User: The target is a type-4 uracil-DNA glycosylase from Alphaproteobacteria, possibly just one domain: MESALDYWSARALLEWQAELGATEALCDEPIDRYALEQAAPKPKPGAAPAPPPKPKEVDPVDAALKAAKGAASLPALRDALEGFSHCDLKRGARNLVFSDGQAGARVMIIGEAPGRDEDLQGKPFAGRDGQLLDKMLEAIGLSRAESVYLTNVLPWRPPQNRDPLPVEIAMLAPFLERHVALAEPEILVLMGNISCQAVLGKRGITRLRGQWDQAWGKPVMPMFHPGYLLRQPQQKRLAWGDLLELKARLGALS

The starting design is a 65-residue minibinder: RRRVRRSGDNPDDGDLDFSGLIPEDPKELEEFLAELEEMAETDDDLSPAEKKFLRNFVDWFRAGQ

Predicted structure:
Amino acid sequence: MESALDYWSARALLEWQAELGATEALCDEPIDRYALEQAAPKPKPGAAPAPPPKPKEVDPVDAALKAAKGAASLPALRDALEGFSHCDLKRGARNLVFSDGQAGARVMIIGEAPGRDEDLQGKPFAGRDGQLLDKMLEAIGLSRAESVYLTNVLPWRPPQNRDPLPVEIAMLAPFLERHVALAEPEILVLMGNISCQAVLGKRGITRLRGQWDQAWGKPVMPMFHPGYLLRQPQQKRLAWGDLLELKARLGALS
Amino acid sequence: RRRVRRSGDNPDDGDLDFSGLIPEDPKELEEFLAELEEMAETDDDLSPAEKKFLRNFVDWFRAGQ
């Protein structure tokens, strides 16, 4: 089977773009859409019974809020995570996986959780997922070394690489919000459902990706996680469009 | 078209937008990538930045295989 794009069309497109915006009319492809699902919002107003007595034990989410609020710098936030005792993930993890890349970068990328390589090295995106991420960044002229800051929702590897639990996301979200405030990026990139849940309170990455959103006073671009793209390489086509949107937004902000 | 609205107004960065032309079929995709790679190697009308852009695009689409 020949290419879906014949040689003439590919060459004409590249020559049009290559000749410095001396444009020829081209390409106007619609984007295929999967069926969208609607989540029904459900208000529960009404006179609830008297709330149960609150236990005297420390609420892990409240403890996380206080610990994160008390951190005034990235090193202090790392220290607050190191000292945080209410998350069982620490017991099974080899290392706290805090961040990588450039503090103060214009783009902050938020993944899901450390895997084996990240846990061993103490750095996010250190395995095969990270190698693909580095290629994604290079494709639009970004790099881990110079122009992005990386972290995950979870700073400790879940046992057997299980998915993060909702309670773990809720407990660690205050630290993530503070992390973003301290790193001061111009744009957030959320890679996968877990980061979208933590930052936007939304799931459904196939529907969310490529749609600019807002959180914590910053523009947010949901994207496919590199680990998903390794398993579903046909989705790289959609991820490419999202990378171009990110690059365009960065150019407009300068 | 989206390129024109966002990135196509800055011709100095060598950006190319063919997102709507990328095949879904894996065999057609590899043929498309091979054509782009050949253009990056042989087309004297492409700038060095555009050739780098094509090579990076091809590399990313092939990465992780």

Where do they meet?

Model: On a helical target surface, where Leu132, Met136, Trp240 and Leu243 lie among charged residues such as Lys135, Lys236, Arg237 and Lys247. The binder contributes its second helix and nearby loops. All structures and binding effects here are computed, not measured.

User: Each round compares one binder substitution with the parent sequence, the best design so far. Glu50, in helix 2, has no steady target contact. Does p.Glu50Lys strengthen binding?

Model: No, predicted binding stays about the same, so the parent sequence stands. The pose shifts, but Lys50 finds no lasting partner either, which may be why reversing the charge matters little.

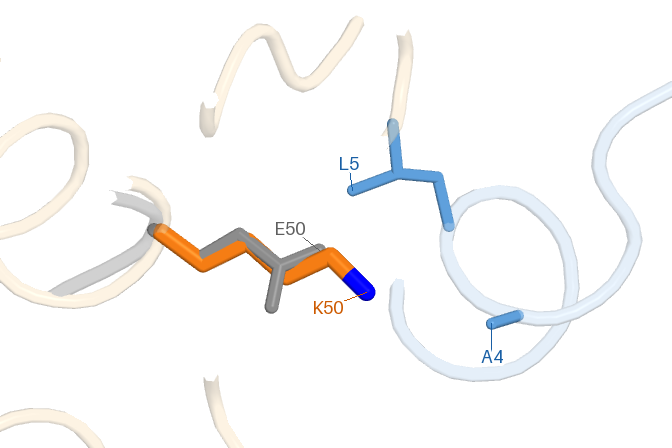
p.Glu50Lys near target Ala4 and Leu5, with the old side chain gray, the new one orange and target residues blue. Only one of the repeated predictions is pictured each time, with dashes for its possible hydrogen bonds; the text follows the consensus of the predictions, so the two can differ.

User: Phe32, in helix 1, also lacks a steady contact. What's the effect of p.Phe32Leu?

Model: Neutral, as predicted, and it isn't kept. The variant's placement is uncertain, so its contacts can't explain the result.

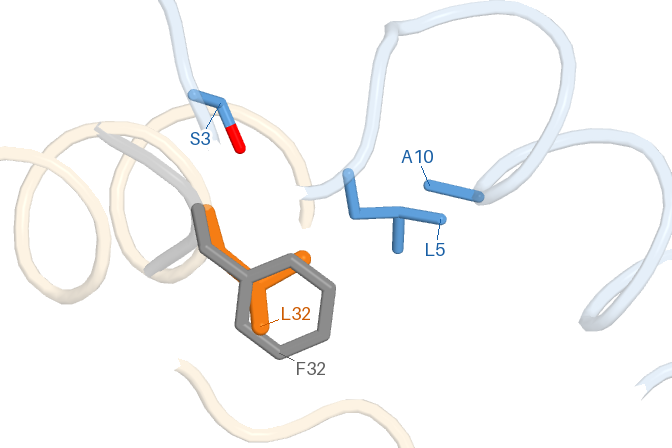
p.Phe32Leu overlaid on the earlier pose, with target Ser3, Leu5 and Ala10.

User: Ala63, just past helix 2, rests against target Lys135 and makes a backbone hydrogen bond to Lys236. Can I order p.Ala63Asp without worrying about losing binding?

Model: No, predicted binding drops, and Ala63 stays. No reliable pose emerges. Despite the nearby lysines, a carboxylate may be costly to fit where a methyl group sits against the target.

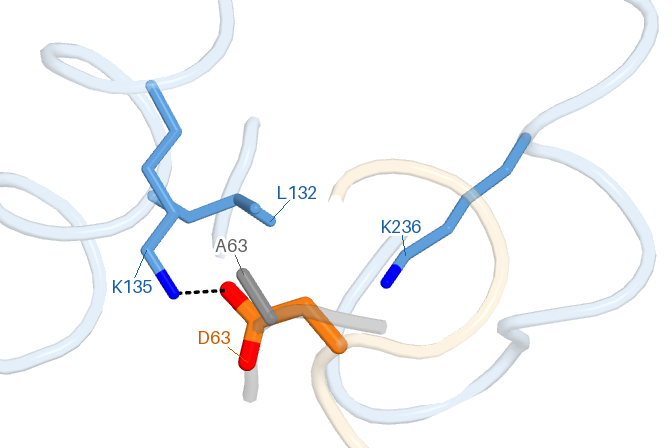
p.Ala63Asp with target Leu132, Lys135 and Lys236.

User: Trp60, in helix 2, packs against target Leu132, Lys135, Met136, Lys236, Ala239, Trp240 and Leu243, with a backbone hydrogen bond to Lys236. True or false: p.Trp60Phe would favor binding.

Model: True, by a large predicted margin, and this becomes the parent sequence. The pose shifts, Phe60 keeps those contacts except Ala239, and binder Asp59 now meets target Lys135. The smaller ring probably seats more comfortably in this largely hydrophobic pocket while still filling it.

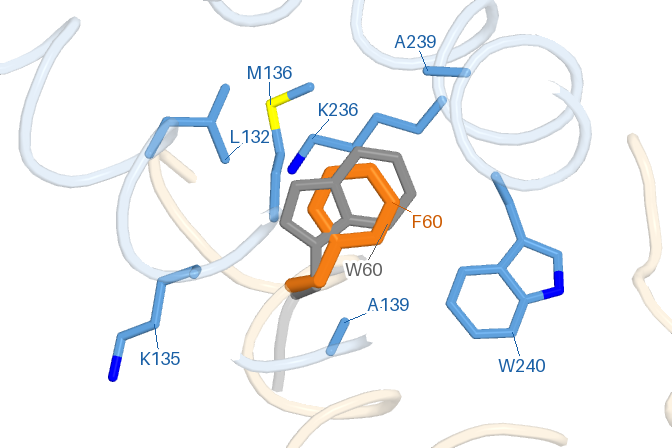
p.Trp60Phe among target Leu132, Lys135, Met136, Lys236 and Trp240.

User: With Phe60 now in that pocket, is p.Phe60Leu an upgrade?

Model: No, it's a large predicted downgrade, so Phe60 stays. Leucine keeps the backbone bond and touches target Lys135, Met136 and Ala139, but stops packing against Leu132, Lys236, Trp240 and Leu243. Binder Asp15 also loses its salt bridge to target Lys247. Leucine seems too small to span the pocket, leaving phenylalanine the best fit tried.

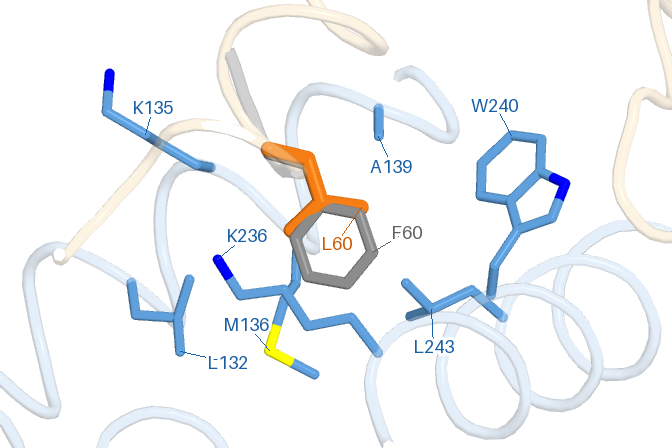
p.Phe60Leu among target Leu132, Lys135, Met136, Ala139, Trp240 and Leu243.

User: Loop residue Pro23 only grazes target Arg237. Does p.Pro23Tyr sacrifice binding strength?

Model: Yes, a great deal in the predictions, so it is dropped. The pose shifts and Tyr23 has no steady partner. Binder Asn56 gains contact with target Ala139, but Ile22 loses a backbone hydrogen bond to Arg237, Glu24 stops packing there, and Phe60 leaves Leu243. Proline's rigidity may hold its neighbors in position.

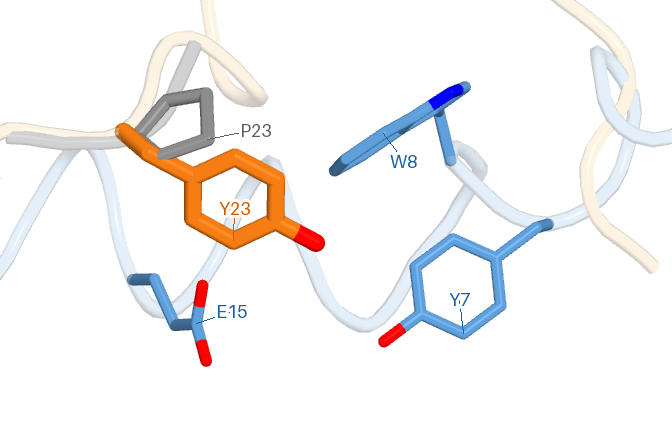
p.Pro23Tyr, with the old binder overlaid on the new pose, near target Tyr7, Trp8 and Glu15.

User: Phe57, in helix 2, lies against target Trp240. Does p.Phe57Leu strengthen binding?

Model: No, predicted binding gets weaker, and Phe57 stays. Leucine still touches Trp240 and binder Asn56 reaches target Ala139, but the contacts from Asp59 to Lys135 and Phe60 to Leu243 disappear. An aromatic ring may brace the helix better against the tryptophan.

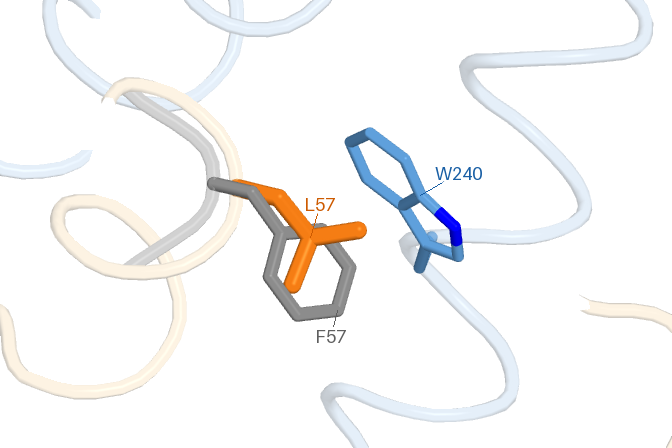
p.Phe57Leu with target Trp240.

User: Phe61, in helix 2, packs against target Lys236, Arg237 and Trp240, and its backbone hydrogen-bonds to Lys236. What's the effect of p.Phe61Met?

Model: Positive, in the predictions, so Met61 joins Phe60 in the parent sequence. It retains only the packing and backbone bond with Lys236, and binder Asp59 loses its packing on target Lys135. These contacts don't explain the gain, though a flexible nonpolar chain might relieve crowding.

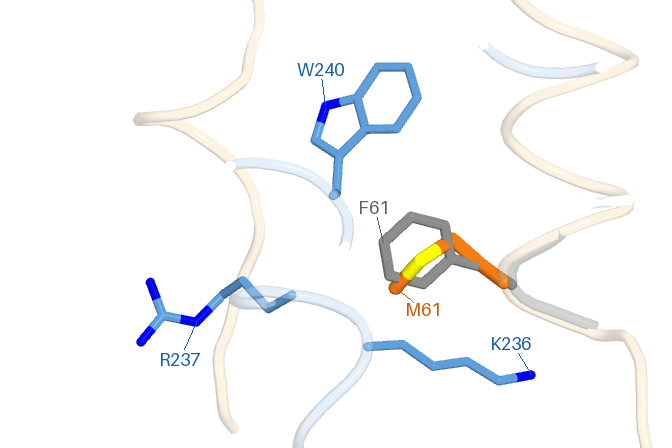
p.Phe61Met with target Lys236, Arg237 and Trp240.

User: Asp59, in helix 2, now just brushes target Lys135. Can I order p.Asp59Ser without losing binding?

Model: Yes, predicted binding holds steady, though with no gain it isn't kept. Ser59 hydrogen-bonds to Lys135, but such a bond probably competes with water and adds little.

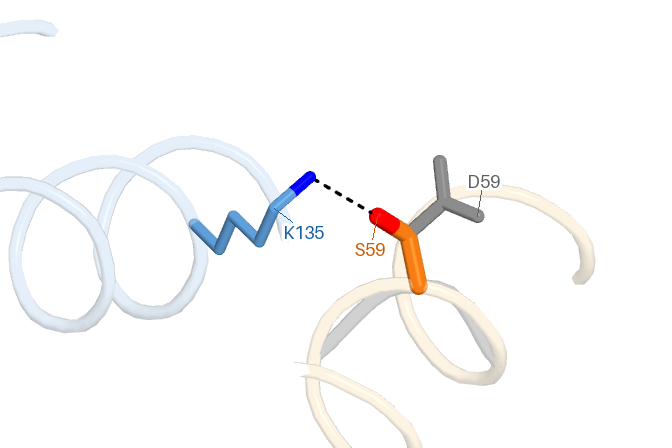
p.Asp59Ser with target Lys135.

User: Loop residue Phe18 rests on target Trp240. True or false: p.Phe18Pro would favor binding.

Model: False; it is predicted to disfavor binding strongly, and Phe18 stays. The binder takes a different pose, with Pro18 against target Leu13. Proline both removes the aromatic ring and constrains the backbone, and either could unseat the loop.

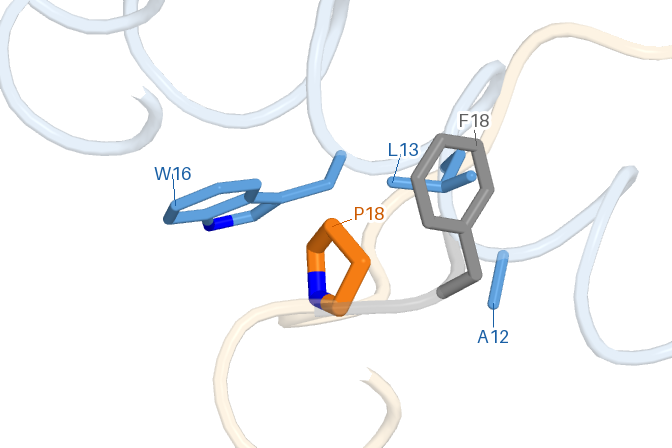
p.Phe18Pro, with the old binder overlaid on the new pose, near target Ala12, Leu13 and Trp16.

User: Gln65, at the C-terminus, makes no lasting target contact. Is p.Gln65Arg an upgrade?

Model: No, it's a predicted sideways move and isn't adopted. Arg65 finds no steady partner either, and likely stays in solvent.

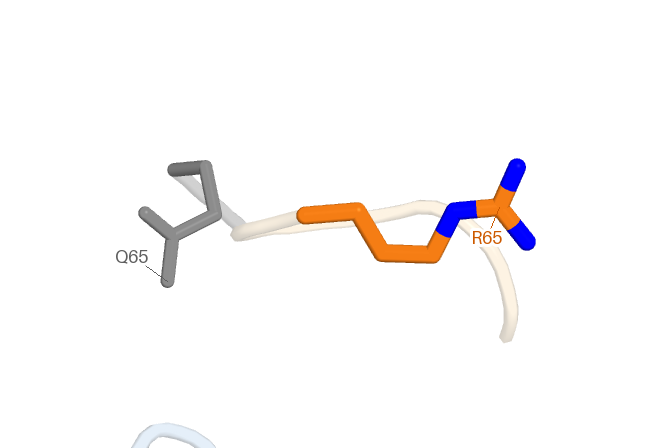
p.Gln65Arg, with no target residue close enough to draw.

User: Ser7, in the N-terminal loop, has no steady contact. Does p.Ser7Asn sacrifice binding strength?

Model: No, predicted strength is preserved, and the parent sequence stands. Asn7 is similarly polar and also sits clear of the target.

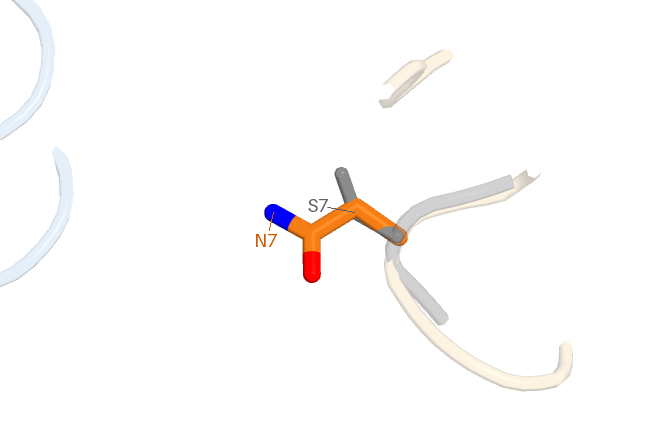
p.Ser7Asn, with no target residue close enough to draw.

User: Loop residue Asp15 forms a salt bridge with target Lys247. Does p.Asp15Asn strengthen binding?

Model: No, predicted binding stays about the same, so Asp15 remains. Asn15 hydrogen-bonds to Lys247 instead, and binder Gln65 picks up target Pro233. A neutral polar partner appears sufficient for this lysine.

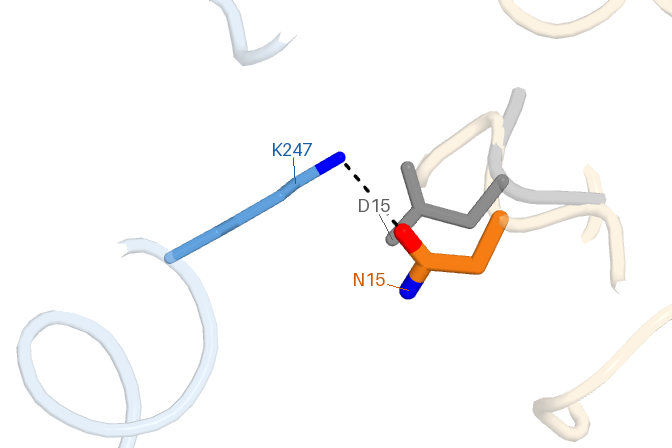
p.Asp15Asn with target Lys247.

User: Back to Asp59 and its glancing contact with target Lys135. What's the effect of p.Asp59Glu?

Model: Neutral, by prediction, and it isn't kept. The longer chain forms a salt bridge with Lys135 but approaches target Glu138, while binder Gln65 touches target Pro233. Attraction and repulsion may cancel, though serine's similar result suggests this position simply matters little.

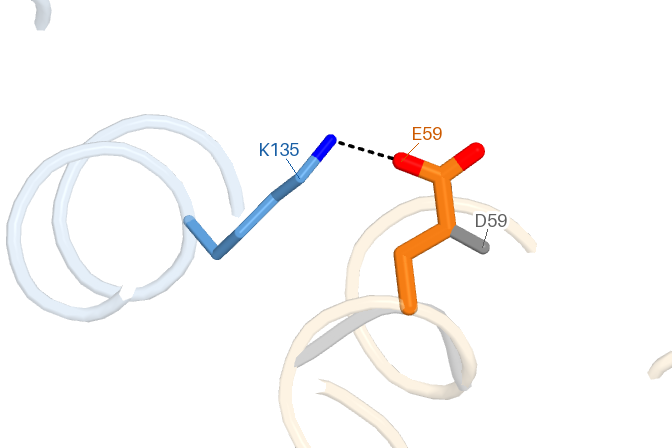
p.Asp59Glu with target Lys135.

User: Loop residue Glu24 packs against target Arg237 and forms a salt bridge with it. Can I order p.Glu24Tyr without losing binding?

Model: Yes, binding is expected to hold steady, though Glu24 stays in the parent sequence. Tyr24 packs against Arg237 and hydrogen-bonds to it, plausibly compensating for the salt bridge. Binder Gln65 again touches target Pro233.

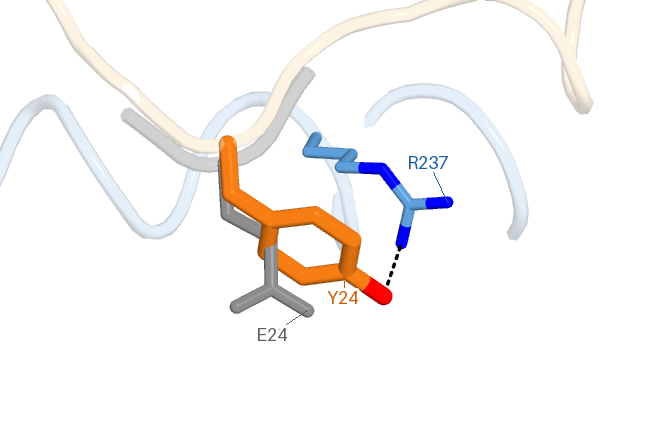
p.Glu24Tyr with target Arg237.

User: Met61 holds target Lys236 through packing and a backbone hydrogen bond. True or false: p.Met61Lys would favor binding.

Model: False; predicted binding falls sharply, so Met61 stays. The variant has no dependable pose. Lysine is flexible like methionine, but its positive charge is probably repelled by target Lys236 and Arg237.

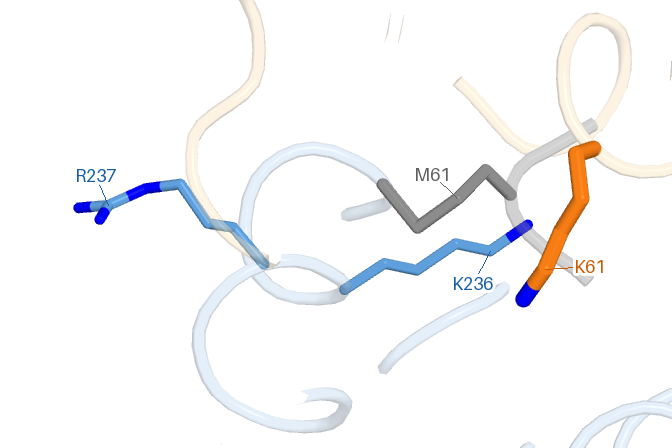
p.Met61Lys overlaid on the earlier pose, with target Lys236 and Arg237.

User: Returning to Glu24, with its packing and salt bridge on target Arg237, is p.Glu24Trp an upgrade?

Model: No, it's a sideways move in the predictions and isn't adopted. Trp24 packs against Arg237 without a polar bond, and binder Asp59 regains packing on target Lys135. As with tyrosine, a ring against the arginine seems to serve as well as an acid.

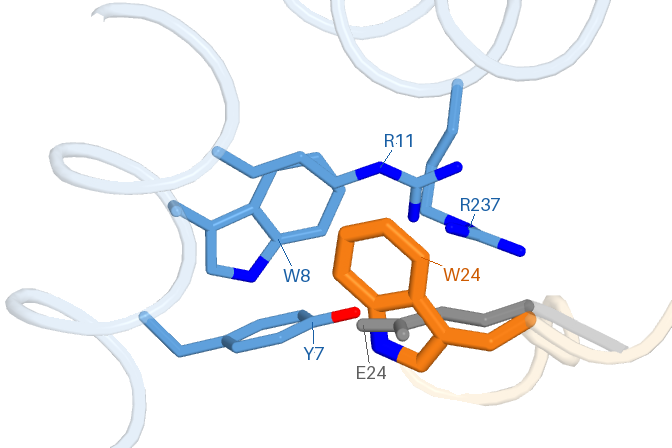
p.Glu24Trp, with the old binder overlaid on the new pose, near target Tyr7, Trp8, Arg11 and Arg237.

User: Arg62, in helix 2, makes only slight contact with target Lys236. Does p.Arg62Lys sacrifice binding strength?

Model: No, predicted strength is preserved, and the parent sequence is unchanged. Lys62 keeps the charge and the marginal contact, so the target probably sees little difference.

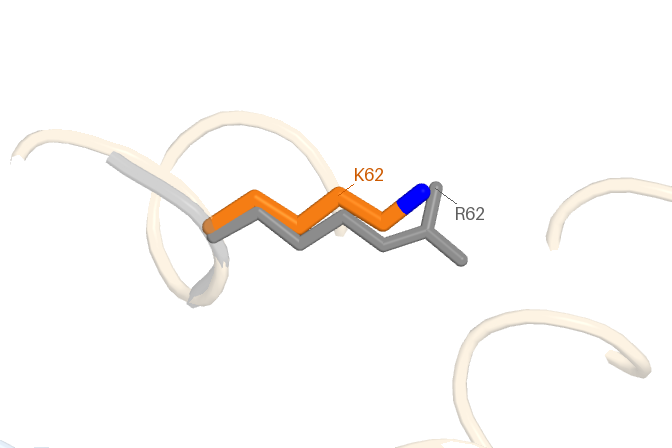
p.Arg62Lys, with no target residue close enough to draw.

User: Which design is best overall?

Model: The one carrying p.Trp60Phe and p.Phe61Met, predicted to bind far better than the start, with a confidently modelled interface: RRRVRRSGDNPDDGDLDFSGLIPEDPKELEEFLAELEEMAETDDDLSPAEKKFLRNFVDFMRAGQ

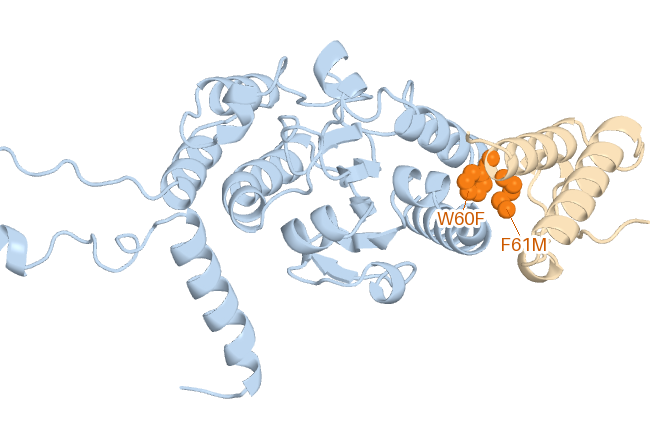
The final complex, with the target pale blue, the binder pale orange and side chains that differ from the start as orange spheres.

User: What does this target want from a binder?

Model: The predictions favor a compact aromatic ring at binder position 60, filling the pocket lined by target Leu132, Met136, Trp240 and Leu243. Phenylalanine beats both the larger tryptophan and the smaller leucine. At 61 they favor flexible, uncharged methionine against target Lys236, which also bonds to the backbones of binder residues 60, 61 and 63.

Target Trp240 is surrounded by binder Phe18, Ile22, Phe53 and Phe57. The predictions favor keeping the rings at 18 and 57, while 22 and 53 are untested. They also favor keeping Pro23, apparently for loop shape, and the small Ala63.

The polar edge is more forgiving: binder position 15 accepts aspartate or asparagine, 24 glutamate or an aromatic, and 59 aspartate, serine or glutamate, with no predicted gain from swapping. The changes to avoid are leucine at 57 or 60, lysine at 61, aspartate at 63, proline at 18 and tyrosine at 23.